# An antibody Fv against a DUF6894 domain, mutation by mutation

The starting design was an antibody Fv modelled against a DUF6894 domain-containing protein from Hyphomicrobiales. All structures and binding effects here were predicted by computation, not measured at the bench.

Target: MPRYFFHVRDGTDMPDDTGTELPDDNAARTEAVVLSGGLLKDLGGDFWTGSDWLMQVVRDDGKEVCELKFSANTAEAVS

Starting design, numbered sequentially along each chain: VH: EVQLLESGGDLIQPGGSLRLSCAASGVSSGPNLWSWVRQAPGKGLEWVSIIKLDGSIDYADSVKGRFTISRDNSKNTLYLQMHSLRAEDTAVYYCARGDAFDQKYVWGKGTTVTVSS VL: DIVMTQSPSFLSASVGDRVTITCRASQGIDDDLAWYQQKPGKAPKLLIQAASTLQSGVPSRFSGSGSGTEFTLTISSLQPEDFATYYCQQTFSAPRTFGQGTKVEIK

Structure prediction before any mutation:
Amino acid sequence: MPRYFFHVRDGTDMPDDTGTELPDDNAARTEAVVLSGGLLKDLGGDFWTGSDWLMQVVRDDGKEVCELKFSANTAEAVS
Amino acid sequence: EVQLLESGGDLIQPGGSLRLSCAASGVSSGPNLWSWVRQAPGKGLEWVSIIKLDGSIDYADSVKGRFTISRDNSKNTLYLQMHSLRAEDTAVYYCARGDAFDQKYVWGKGTTVTVSS
Amino acid sequence: DIVMTQSPSFLSASVGDRVTITCRASQGIDDDLAWYQQKPGKAPKLLIQAASTLQSGVPSRFSGSGSGTEFTLTISSLQPEDFATYYCQQTFSAPRTFGQGTKVEIK
């Protein structure tokens, strides 16, 4: 089974040095959604103090499988 | 800027041995992958070997048992140890490298191996 | 081994022409296909990975499509600097075989 790496970038690079064996790219995309959900839940309010939150999923041969981006805007005056 | 420089190519007789090196500069620490690709004179590209991001290794059937790929992360250097060289191993040997965070896959300039009696 | 067959092997075209190169795999390889450009005396350059994902710094006139066994590289408006040999490579399984190449010459 290929090994997939789930790198997180939120103003700080947090590489996945271990990786996870998964059967195919679709399983990796599914895992990315599940994992990002859990990590964003744990981040909570600290999300608002950082940059956009990104997860890059890379297969062991270097193929970029997907990128998840979680971003939000605060309302601000346009005057 | 990442740069790769291959060395160790030479003229050698059949049955001989050579060790190719590929030094990387301008690289970050972290998970990385490396490969060797060769090109015989006037011919197309032929994949030789890869060290993947998880450290696992694959070889082309034509070189299995004769060639060994390895790396030294402390020196940012890739190696290809070649034994039992044959005329069909004559080629320019390119190294290539990718890092875990980078979509760029950088190639060296190549080093020439000639196997001839 | 997965055999990669490119068509055509040689192509002559004028600046401004739309150029299409095809690559066929002997078995299904999903979207695990890369395209490379090689100019004489130079190392290959990665243009496209995953059949259609254009690499950083590659002009937008290059595009890739296909999945399974049939893939195409398209140059929408050929430029003088696009004179080169183009290779496809399957990255589905080892050995990661290349096609035989397509040499593109400018008329």

The Fv sat around a charged stretch of the target, Arg59 to Glu64. VH Lys52 and Leu53 lay against target Asp60, while VL Asp31, Asp32 and Arg96 formed salt bridges with target Arg59, Asp61 and Lys63. Each variant was built from, and compared with, the best design so far: the incumbent.

## 1. VH P31K + VH F101N

VH Pro31 rested on target Asp17, and VH Phe101 covered target His7, Arg9, Asp13 and Pro15. The variant was level with the incumbent in silico and was not kept. Lys31 packed on target Phe5 and Asp17, hydrogen bonding to the latter's backbone, while Asn101 only grazed His7. A gain may have offset a loss.

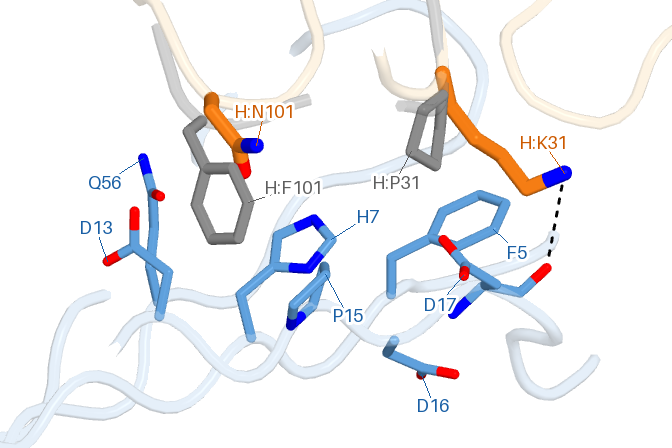
VH P31K + VH F101N near target Phe5, His7, Pro15 and Asp17, with old side chains gray, new ones orange and the target blue. The close-ups each come from a single predicted structure, whose polar contacts are dashed; some don't hold up in repeat predictions, and the text doesn't count them.

## 2. VL D32F

VL Asp32 formed salt bridges with target Arg59 and Lys63, despite lying near target Asp25. Phenylalanine underperformed in silico, with no reliable pose. A neutral ring cannot make those salt bridges, which probably mattered more than any repulsion from Asp25.

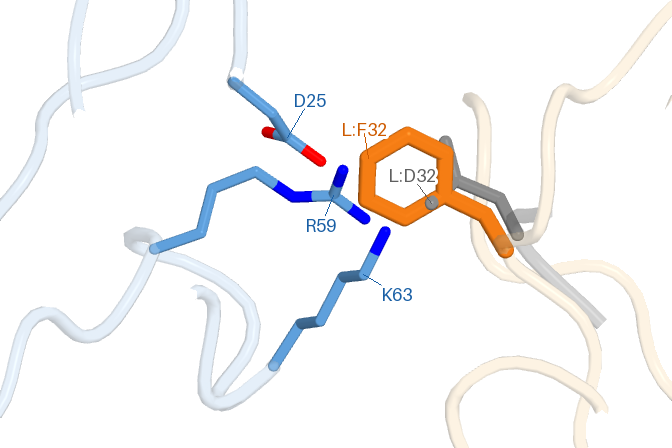
VL D32F laid onto the earlier pose, with target Asp25, Arg59 and Lys63.

## 3. VH G98K

VH Gly98, in CDR-H3, had no consistent contact with the target. This variant outperformed the starting design in silico and became the incumbent.

Lys98 packed on target Gly62 and hydrogen bonded to its backbone. VH Ala100 gained a backbone hydrogen bond to target Gln56 and packing on Val58, and VH Asp54 reached target Phe5, although VH Pro31 left Asp17. The long amine-tipped side chain probably gave the loop an extra anchor.

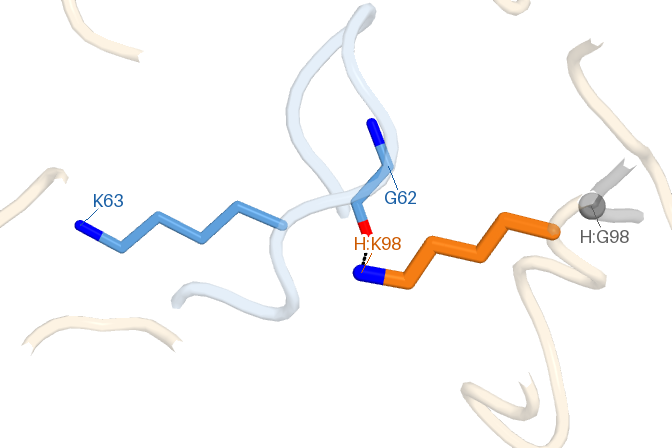
VH G98K beside target Gly62 and Lys63.

## 4. VH P31I

VH Pro31 now only brushed target His7. With isoleucine, the design underperformed heavily in silico and could not be placed confidently. So faint a contact does not explain this; a change in the shape of CDR-H1 might.

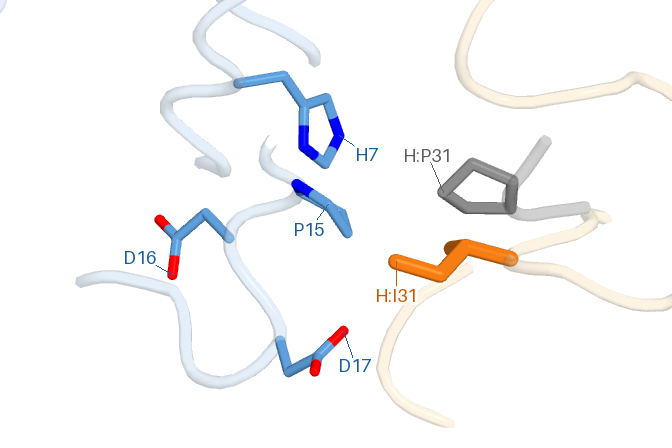
VH P31I with target His7, Pro15, Asp16 and Asp17.

## 5. VL D31G

VL Asp31 paired with target Lys63 and also lay near target Asp25. The glycine variant underperformed by a wide margin in silico, and its pose was uncertain. Removing the carboxylate and making the loop more flexible could both have contributed.

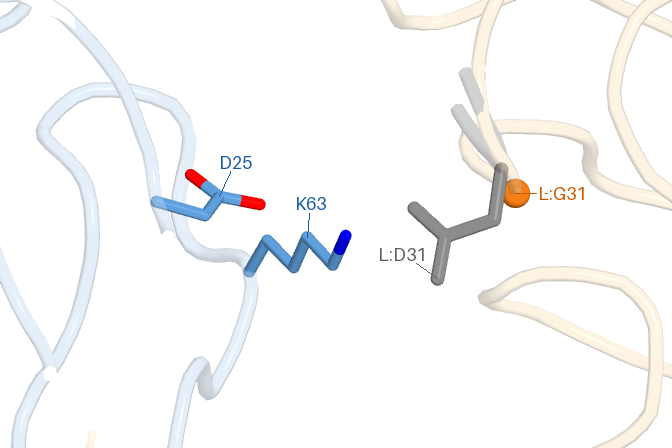
VL D31G with target Asp25 and Lys63.

## 6. VH L53F + VH F101G

VH Leu53 packed on target Phe5 and Asp60, sharing a backbone-to-backbone hydrogen bond with Asp60. VH Phe101 kept its original packing and now had a backbone hydrogen bond to target Gln56. In silico, the pair badly underperformed, giving no dependable pose. Crowding at position 53 and lost packing at 101 are both plausible, and cannot be separated here.

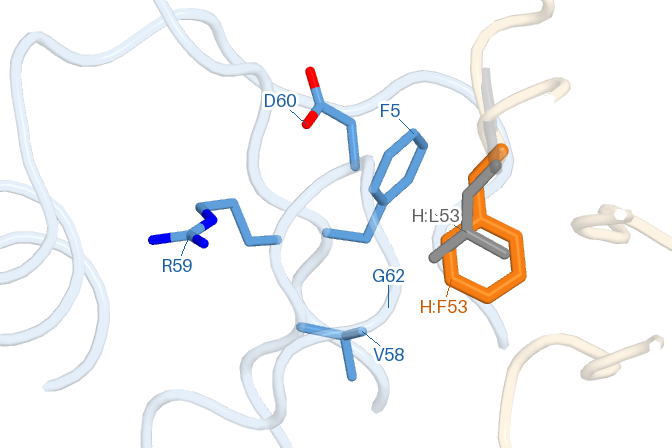
VH L53F with target Phe5, Val58, Arg59 and Asp60.

## 7. VH D54I

VH Asp54 touched target Arg3 and Phe5, forming a salt bridge with Arg3 while sitting near the like-charged Asp60. Isoleucine greatly underperformed in silico, and no trustworthy pose emerged. This spot seems to favor charge pairing over hydrophobic bulk.

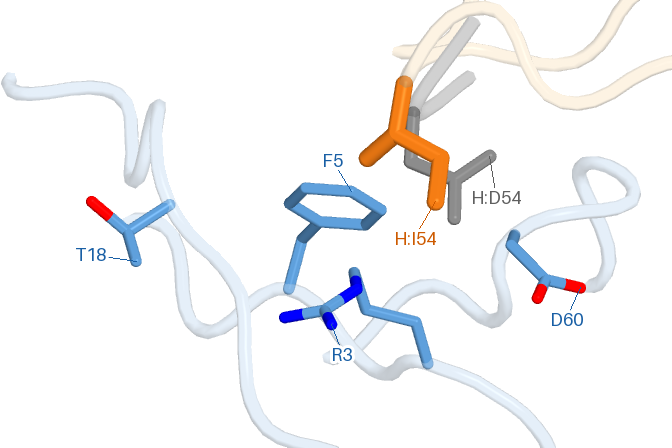
VH D54I laid onto the earlier pose, with target Arg3, Phe5 and Asp60.

## 8. VH L33K

VH Leu33 packed against target Asp61. The lysine variant severely underperformed in silico, with no settled placement. An opposite charge nearby was not enough; perhaps a long, charged side chain fitted poorly where a hydrophobic one had sat.

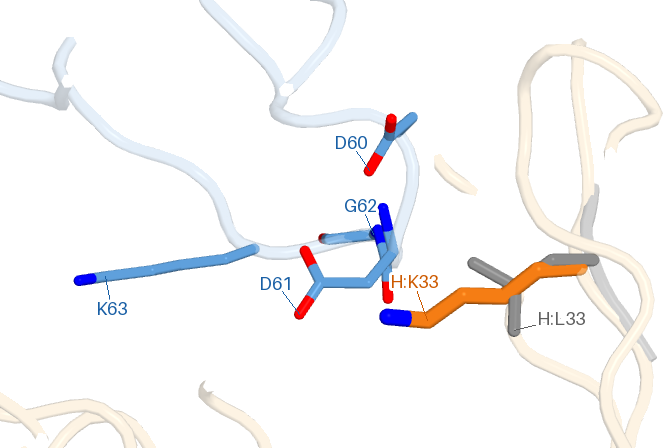
VH L33K laid onto the earlier pose, with target Asp60 through Lys63.

## 9. VH P31S + VH K52H

VH Pro31 was in faint contact with target His7, and VH Lys52 lay across target Asp60 and Asp61. Together the mutations underperformed sharply in silico and left the pose unresolved. Histidine is shorter and mostly neutral, so it may suit that acidic pair less well, but losing the proline could equally be responsible.

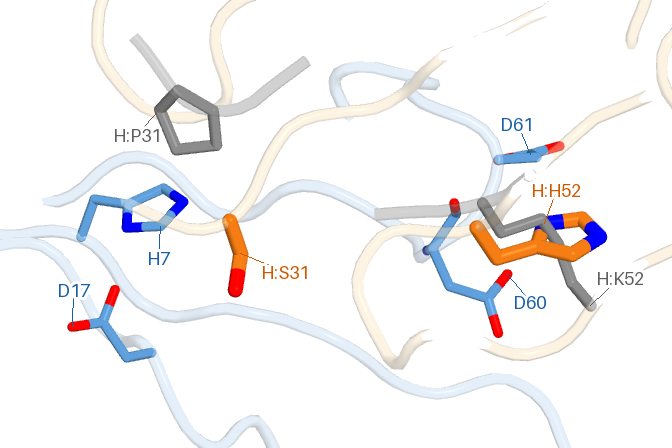
VH P31S + VH K52H with target His7, Asp17, Asp60 and Asp61.

## 10. VH P31K + VH K52Y

The same VH residues changed: Pro31, at the edge of target His7, and Lys52, on target Asp60 and Asp61. This combination underperformed the incumbent in silico.

Lys31 made the contacts seen in variant 1, and Tyr52 still packed on both aspartates. However, VH Asp54 lost target Phe5 and VH Ala100 lost target Val58. The missing positive charge at 52 is a possible cause, though neither mutation was tested alone.

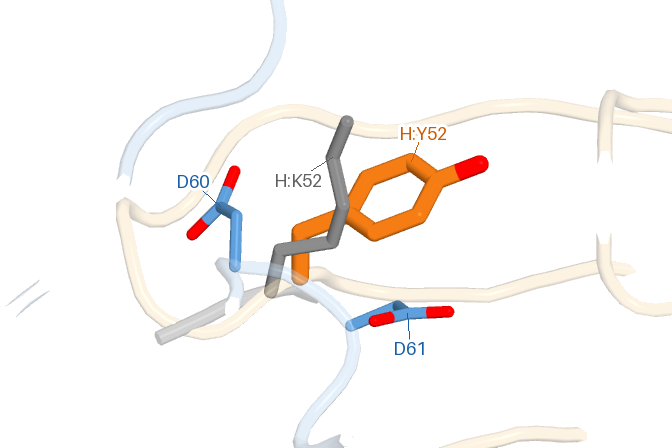
VH K52Y with target Asp60 and Asp61.

## 11. VH F101P

VH Phe101 spanned target His7, Arg9, Asp13 and Pro15, with its backbone bonded to target Gln56. In silico, proline underperformed.

Pro101 kept only His7 and Pro15. Both it and VH Ala100 lacked the hydrogen bonds to Gln56, and the packing of Ala100 on target Val58 and VH Asp54 on target Phe5 disappeared. VH Pro31 picked up target Phe5, Asp16 and Asp17. Proline's constrained backbone, which has no amide hydrogen, probably disturbed the pairing with the Gln56 strand.

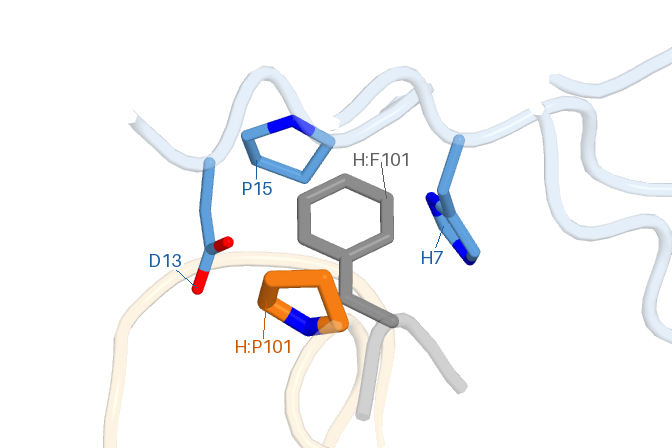
VH F101P with target His7, Asp13 and Pro15, the old binder laid onto the new pose.

## 12. VL D32W

VL Asp32 still bridged target Arg59 and Lys63. Tryptophan underperformed drastically in silico, without a credible pose. As with phenylalanine, the charge was gone, and the larger ring may have added crowding.

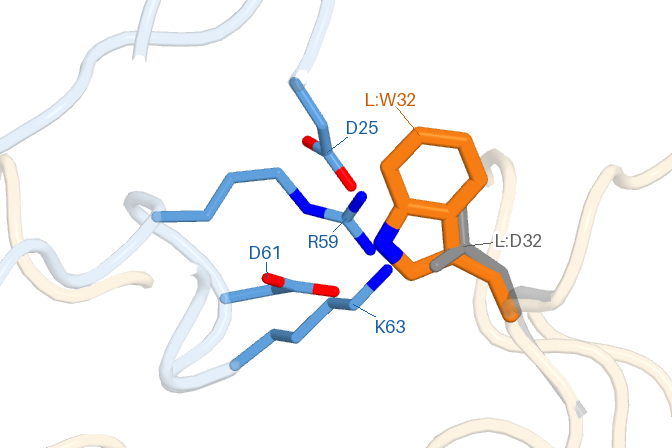
VL D32W laid onto the earlier pose, with target Asp25, Arg59, Asp61 and Lys63.

## 13. VH L33V + VL A94Y

VH Leu33 rested on target Asp61, while VL Ala94 made no lasting target contact. The double mutant outperformed the incumbent in silico, and both changes were carried forward.

Val33 kept the packing on Asp61, which Tyr94 just skimmed. VH Lys52 lost Asp61, VH Asp54 lost target Phe5, VH Ala100 lost target Val58, and VL Arg96 came near target Arg59. These contacts do not explain the gain, and neither mutation can be credited alone.

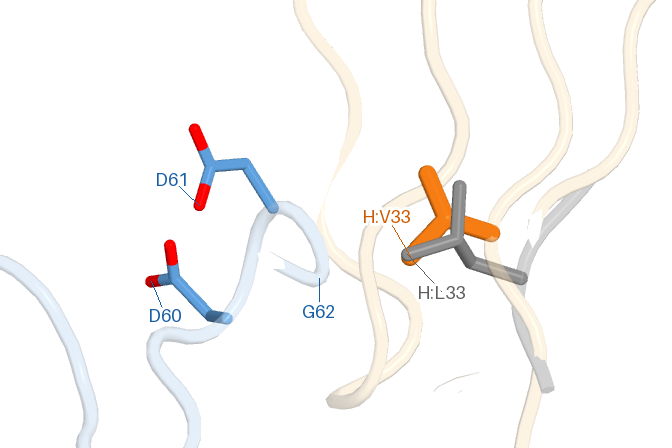
VH L33V with target Asp60, Asp61 and Gly62.

## 14. VL R96Y

VL Arg96 formed a salt bridge with target Asp61, close to the like-charged Arg59. The tyrosine variant underperformed in silico. Tyr96 packed on Asp61 and hydrogen bonded to it, but a neutral hydroxyl was apparently an incomplete substitute for the ion pair.

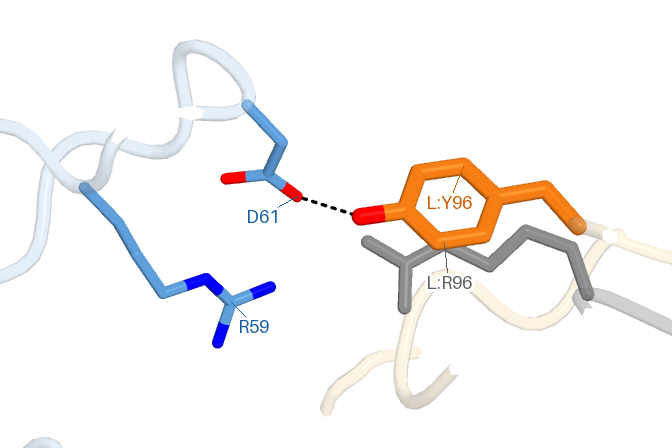
VL R96Y with target Arg59 and Asp61.

## 15. VL T91A

VL Thr91 hydrogen bonded to target Arg59 through its backbone. Alanine roughly matched the incumbent in silico, so threonine stayed. Ala91 made the same bond, suggesting that the threonine side chain contributed little.

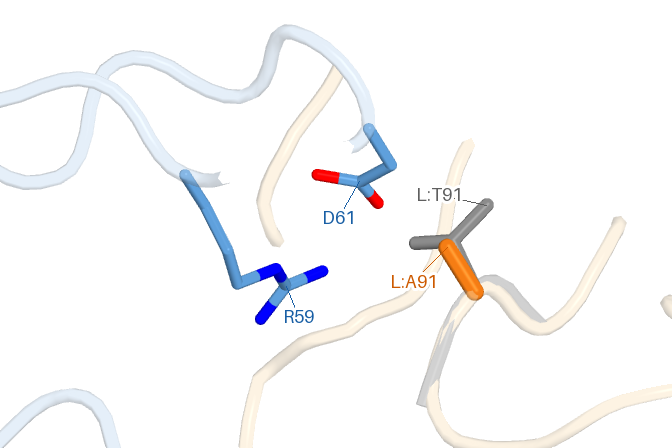
VL T91A with target Arg59 and Asp61.

## 16. VH N32V

VH Asn32, in CDR-H1, had no persistent target contact. Valine outperformed it in silico, making this variant the incumbent. Val32 had no such contact either, so the interface offers no direct explanation. An effect on the loop's own shape is possible.

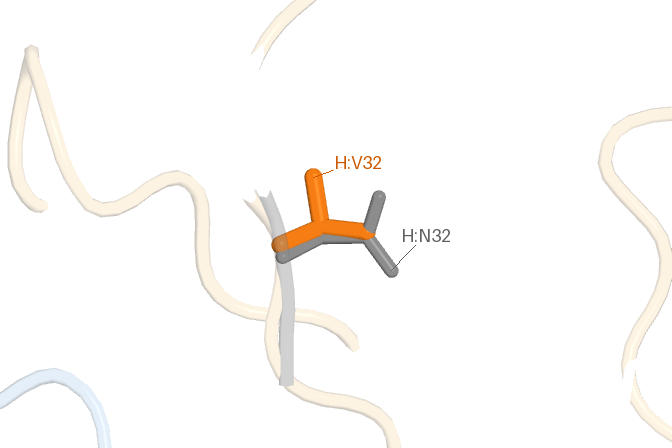
VH N32V, with no target residue close enough to draw.

## 17. VH Q103R

VH Gln103 packed on target Glu64 and hydrogen bonded to the backbone of target Gly62 and Glu64. Arginine underperformed the incumbent in silico.

Arg103 formed salt bridges with target Glu64 and Glu67, and VH Phe101 gained contacts with target Arg9, Asp13 and Pro15. Glutamine's hydrogen bonds were lost, however, and may have positioned the loop better than the new charge pairs did.

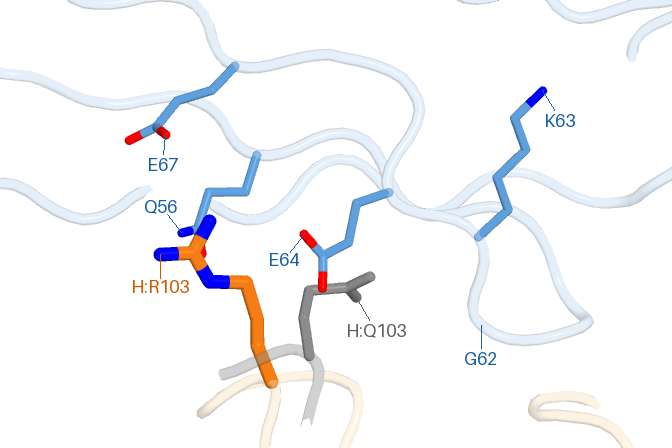
VH Q103R with target Gly62, Lys63, Glu64 and Glu67.

## What this target wants from a binder

The best design was variant 16, carrying VH N32V + VH L33V + VH G98K + VL A94Y. It far outperformed the starting design in silico, with moderate confidence in its predicted interface.

Final design: VH: EVQLLESGGDLIQPGGSLRLSCAASGVSSGPVVWSWVRQAPGKGLEWVSIIKLDGSIDYADSVKGRFTISRDNSKNTLYLQMHSLRAEDTAVYYCARKDAFDQKYVWGKGTTVTVSS VL: DIVMTQSPSFLSASVGDRVTITCRASQGIDDDLAWYQQKPGKAPKLLIQAASTLQSGVPSRFSGSGSGTEFTLTISSLQPEDFATYYCQQTFSYPRTFGQGTKVEIK

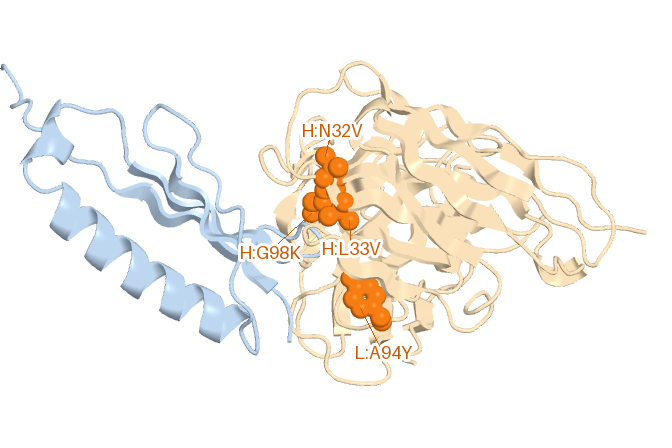
The whole final complex, with the target pale blue, the binder pale orange and side chains that differ from the start as orange spheres.

The predictions favored matched charges: aspartates at VL 31 and 32 facing target Lys63 and Arg59, arginine at VL 96 facing target Asp61, and aspartate at VH 54 facing target Arg3. Neutral replacements underperformed at each, even where they removed a nearby like charge.

They also favored hydrogen bonds involving the backbone. VH Lys98 and Gln103 held the target backbone around Gly62 and Glu64, the main chain of VH Ala100 and Phe101 bonded to target Gln56, and that of VH Leu53 paired with target Asp60. VL 91 bonded to target Arg59 equally as threonine or alanine.

For packing, the models favored a branched hydrophobic residue at VH 33 against target Asp61. VH Lys52 on target Asp60 and VH Leu53 on target Phe5 appear worth keeping, though they were only changed alongside other positions. VH Val32 helped without steady contact, while the role of VL Tyr94 remained unresolved.

The predictions argued against aromatics at VL 32, isoleucine at VH 31, proline at VH 101, and adding a positive charge at VH 33 or 103 simply because an acidic target residue is nearby.